# Designing a minibinder for the Nocardiopsaceae tail terminator

Our target is the tail terminator from Nocardiopsaceae: MASVSAVRQVLAARLETIQGLRVREHVSGEISPPAAAILPGIGTETSTGRPAIEYDKSFGRTAHKFNFLIKVAVSTSHNEAGQAALDSYLASEGENSIKESIERRMDALELDGDHIADYALVPGVVHYGLIQWGGVDYLGADVHVEVQAR

Our starting binder is: HKNLKFSFEVTAGDNLIVFEGEILGGGEYEINGKYLLRDKKKAKKLKKKLKKNLKEFKKEIKKAPKEYRKTLKKIYKKIKKLALKQIKKLKKQ

Every structure and binding effect we discuss is computed rather than measured.

## The binder's first helix

We begin with K45→H, which may leave the binder about as potent as its parent sequence, the starting design, according to the prediction. The lysine forms a salt bridge with target D107, while histidine makes no lasting contact with the target. That bridge apparently contributes little, and we keep K45.

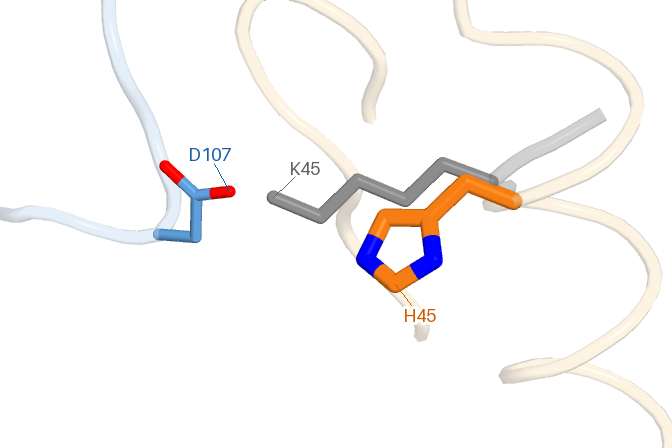
K45→H beside target D107, with the old side chain gray, the new one orange and the target residue blue. Each close-up shows one of several predicted models, with close polar atoms joined by dashes; the text counts only contacts that most of the models share.

Next comes I61→V, which on this prediction would make binding much the same. Both side chains rest against target F59, so isoleucine's extra carbon seems dispensable. The parent sequence stays as it is.

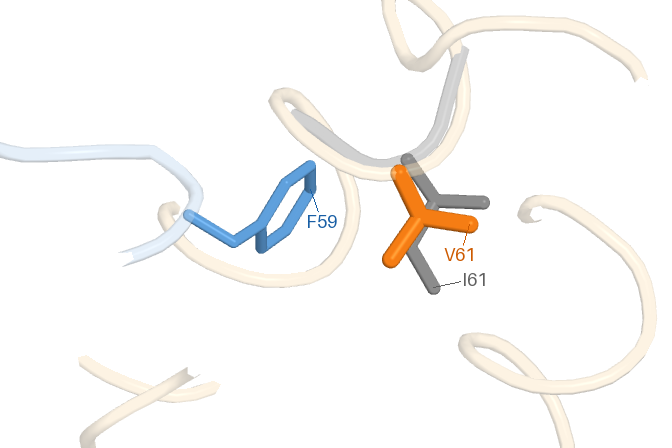
I61→V beside target F59.

## The binder's sheet and turn

After K34→R, in the third strand, the binder is predicted to hold the target more tightly than the parent sequence does. Arginine keeps lysine's salt bridge with target E146 and adds a hydrogen bond to target Y119. Its broad tip can serve both partners, which plausibly outweighs the approach to the target's positive K65. We carry R34 forward.

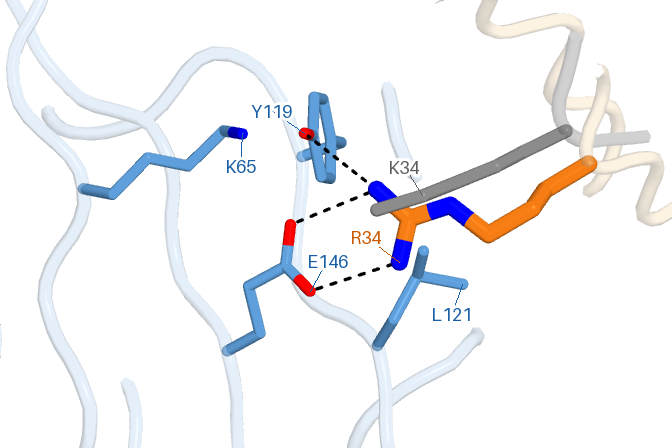
K34→R among target K65, Y119, L121 and E146.

The D14→Y candidate underperforms the parent sequence in modelled binding. In the turn between the first two strands, aspartate hydrogen-bonds to the backbone of target R105. Tyrosine instead bonds to target E100 and lies against E100 and R104. Meanwhile, binder R38 loses its bond to the backbone of target E103, and binder F57 leaves target G60. The new contacts seem a poor trade, so D14 stays.

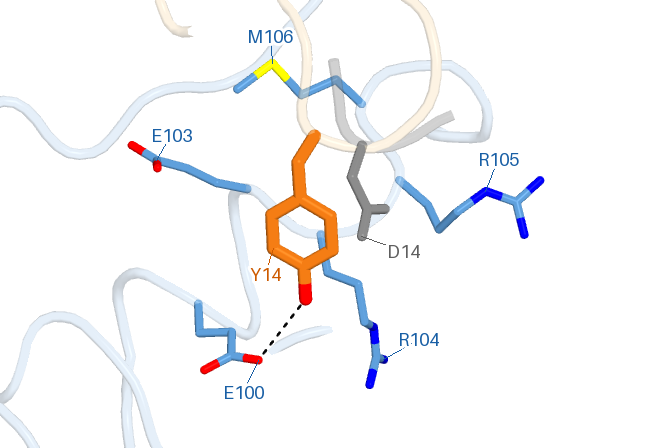
D14→Y with target E100, E103, R104, R105 and M106.

Now we change the second strand by N15→Q, and what follows is a predicted impairment. Either amide only grazes target M106, so the effect is probably indirect. The binder gains contacts with target D107, but its D14 lets go of target R105, and its L36 and R38 let go of target E103. We keep N15.

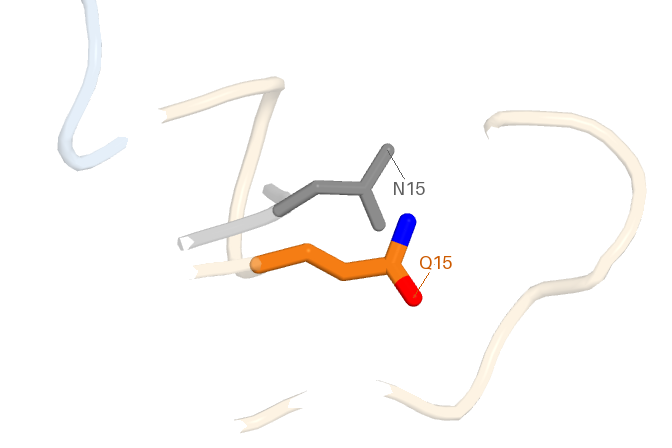
N15→Q, with no target residue near enough to be drawn.

Further along that strand, E20→R may render the binder less potent than the parent sequence, the prediction suggests. Glutamate pairs with target K65 while sitting near the like charge of target E146. Arginine reverses that arrangement and hydrogen-bonds to target Y119 and Q148. However, binder R34 loses its own bond to Y119, and binder R38 its bond to target E103. Perhaps the arginines at 20 and 34 compete for one patch. E20 remains.

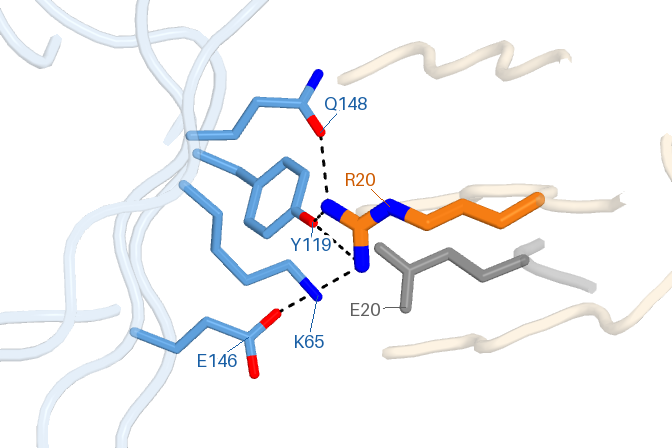
E20→R among target K65, Y119, E146 and Q148.

## Around the target's F59 loop

On this prediction, F6→I in the binder's first strand would make binding weaker. Phenylalanine sits against the ring of target F59, whereas isoleucine only skims target S58 and F59. Binder F57 also loses touch with target G60. Poorer packing is the likely cost, and we keep F6.

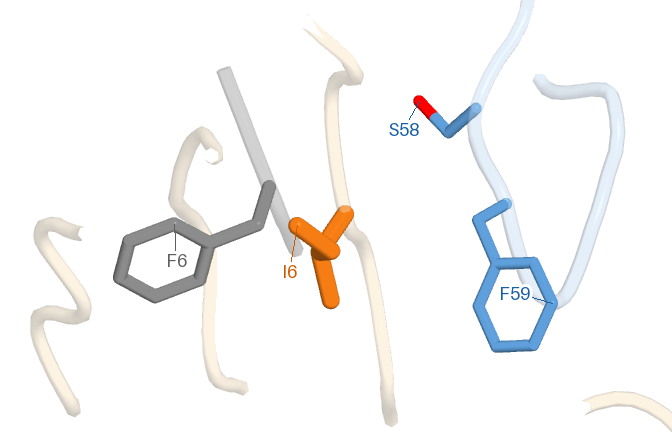
F6→I beside target S58 and F59.

After F6→Y + S7→E, the binder is expected to hold on more loosely than the parent sequence does. Tyrosine still meets target F59. At position 7, though, a backbone-to-backbone hydrogen bond with F59 gives way to packing against target S58, and binder L36 parts from target L121. We cannot assign the loss to either change alone, and we adopt neither.

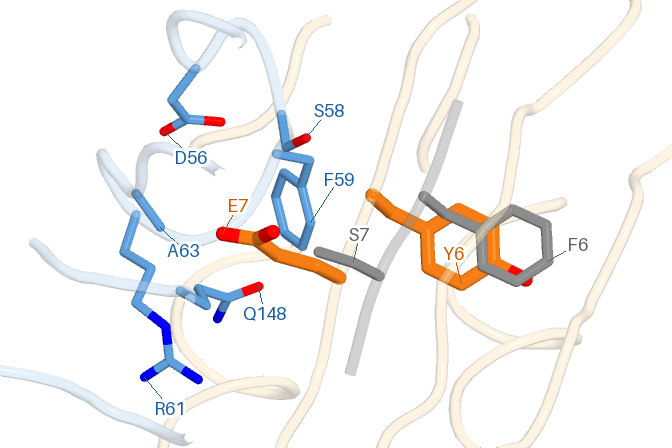
F6→Y + S7→E with target D56, S58, F59, R61, A63 and Q148.

The K5→P candidate, changed in the same strand, outperforms the parent sequence in computed binding. Proline preserves the contact with target S58 and the backbone bond to target F59, and also touches target K57. Binder S7 switches its backbone bond from F59 to S58, and packing shifts elsewhere, with both gains and losses. Proline's ring restricts the backbone, so it may hold this stretch in a shape that suits the target's loop. P5 joins R34 in the parent sequence.

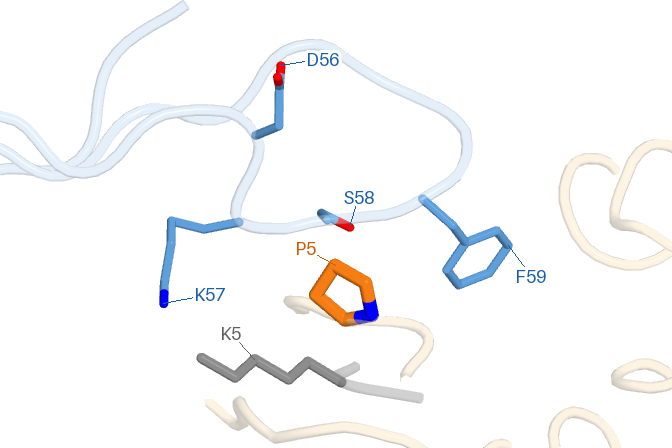
K5→P alongside target D56, K57, S58 and F59.

We change this new parent's first helix by I61→V, and the prediction is essentially no net effect on binding. Both residues now merely brush target F59, which fits a peripheral role. I61 stays.

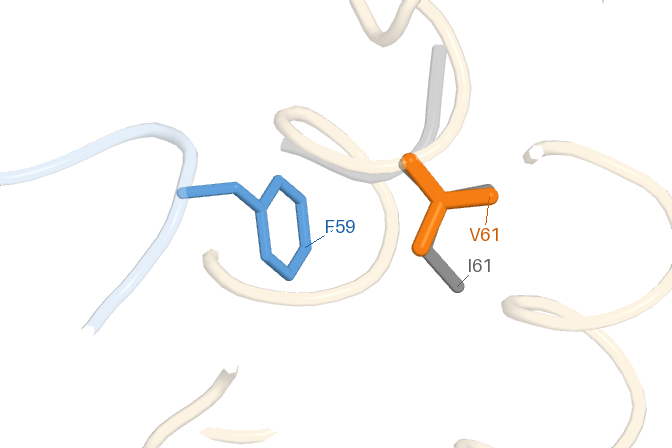
I61→V with target F59.

Back in the first strand, F6→V may leave the binder about as potent as the parent sequence, as modelled. Valine maintains the packing against target F59, while binder S7 settles against target S58 and binder R34 leaves target L121. So an aromatic ring appears unnecessary here. Remember, though, that we tried isoleucine before P5 arrived, so those two candidates are not directly comparable. We retain F6.

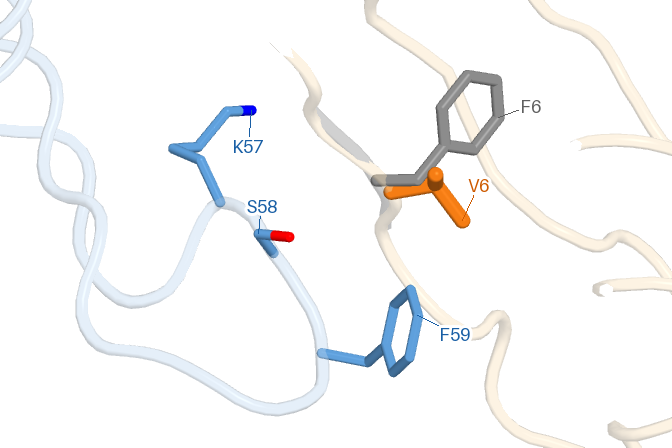
F6→V beside target K57, S58 and F59.

On this prediction, F6→Q + D14→Q would make binding far weaker. In the parent sequence, F6 lies against target F59, while D14 touches target R104 and bonds to the backbone of target R105. This candidate cannot be placed reliably on the target, so we have no new contacts to interpret. Disturbing both sites may be too much, but we cannot separate the changes. Both are dropped.

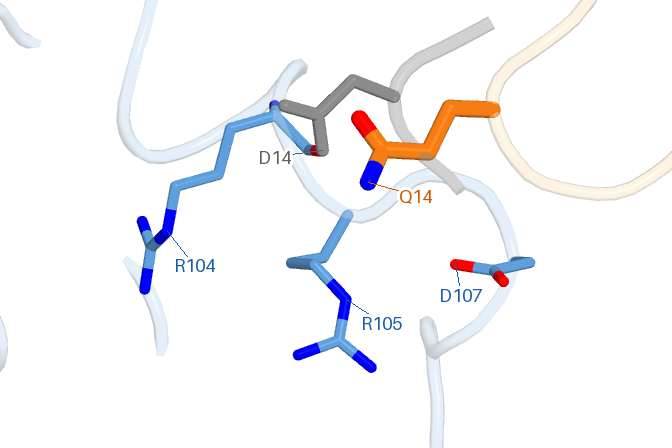
The D14→Q change of this pair, with target R104, R105 and D107.

## Around the target's Y119 strand

After L16→I, in the second strand, the binder's predicted grip is far looser than that of the parent sequence. Both isomers contact target M106, Y119 and L121, so those contacts do not explain the drop. Elsewhere, binder P5 and S7 lose contacts with target S58, and binder T11 with target D107. Branching closer to the backbone might shift how the whole sheet sits. We keep L16.

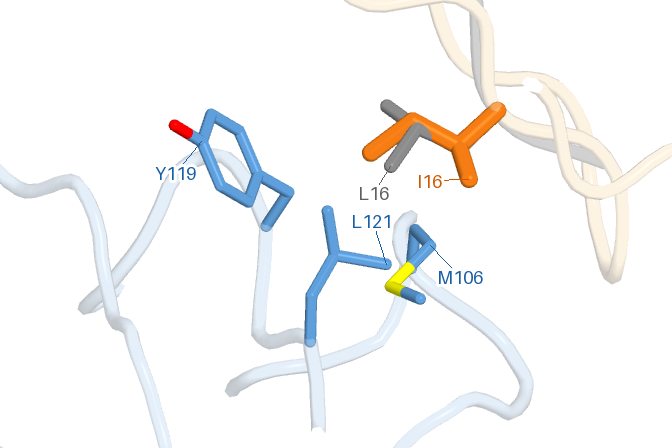
L16→I among target M106, Y119 and L121.

The R34→M candidate's predicted binding falls short of the parent sequence's. Methionine still reaches from the third strand to target L121, but offers neither the salt bridge to target E146 nor the hydrogen bond to target Y119. Binder E9 also loses its bridge to target R61, and binder R38 trades its backbone bond with target E103 for a salt bridge. Position 34 seems to need more than a long, greasy side chain, so R34 stays.

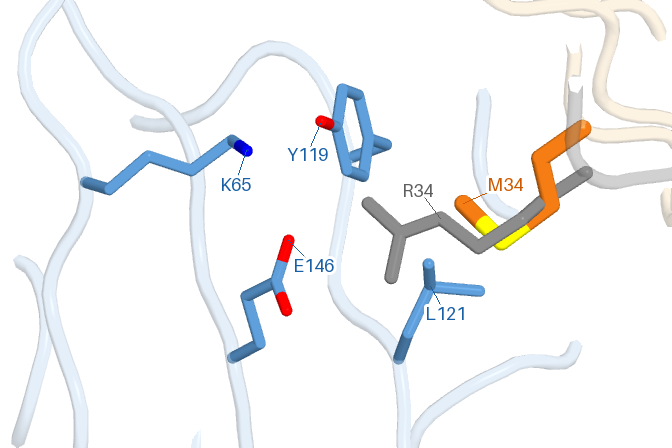
R34→M among target K65, Y119, L121 and E146.

We change the first and second strands by E9→P + V18→L, and what follows is a predicted enhancement of binding. Proline keeps touching target D118 but gives up glutamate's salt bridge to target R61, hydrogen bond to Q148 and packing against Y119. It also removes a negative charge from beside D118. Leucine, like valine, rests on target Y119, while binder R34 loses contact with target L121. Relieved repulsion, a stiffer strand or fuller packing could each help, and neither change is tested alone. We carry both forward.

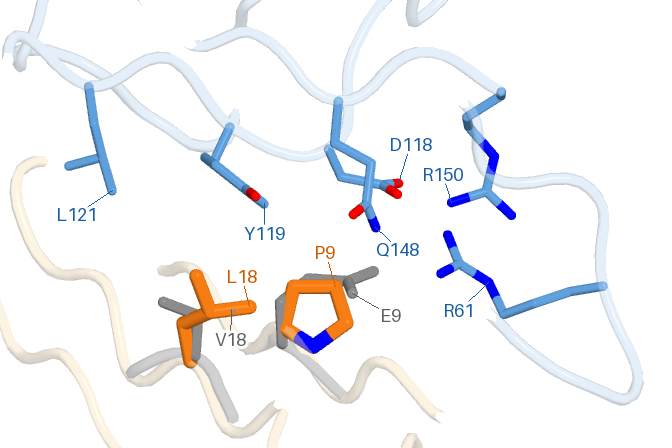
E9→P + V18→L with target R61, D118, Y119, L121, Q148 and R150.

## The interface as a whole

Our best design combines K5→P + E9→P + V18→L + K34→R: HKNLPFSFPVTAGDNLILFEGEILGGGEYEINGRYLLRDKKKAKKLKKKLKKNLKEFKKEIKKAPKEYRKTLKKIYKKIKKLALKQIKKLKKQ

It is predicted to bind far better than the starting design, and its interface is modelled with confidence.

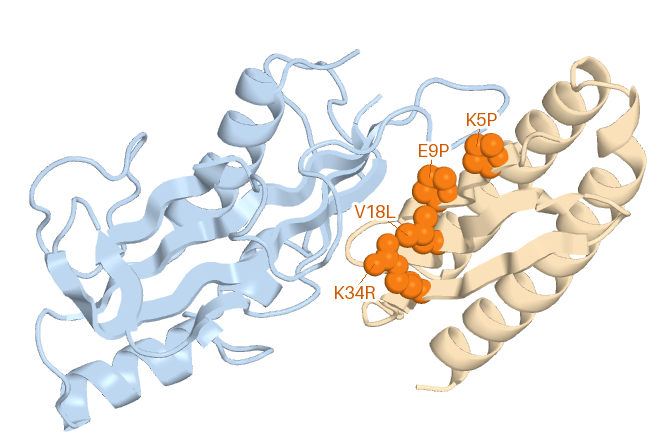
The whole final complex, with the target pale blue, the binder pale orange and the side chains that differ from the start as orange spheres.

So what does this target want? At its F59 loop, the predictions favor a binder strand that makes backbone hydrogen bonds, with proline at position 5 and a hydrophobic side chain at 6 that stays against F59. Phenylalanine serves, as does valine alongside P5. Helix positions 45 and 61 tolerate the changes we try.

Around target Y119, the predictions favor leucine at binder position 16, and P9 together with L18. They also favor complementary charges, with binder E20 facing target K65 and binder R34 facing target E146. Near the target's R105 loop, they prefer the binder's short, polar D14 and N15.

For predicted binding, we should avoid enlarging those two residues, reversing the charge at 20, removing it at 34, or putting glutamine at both 6 and 14. And at position 16, even a swap as modest as leucine to isoleucine carries a large predicted cost.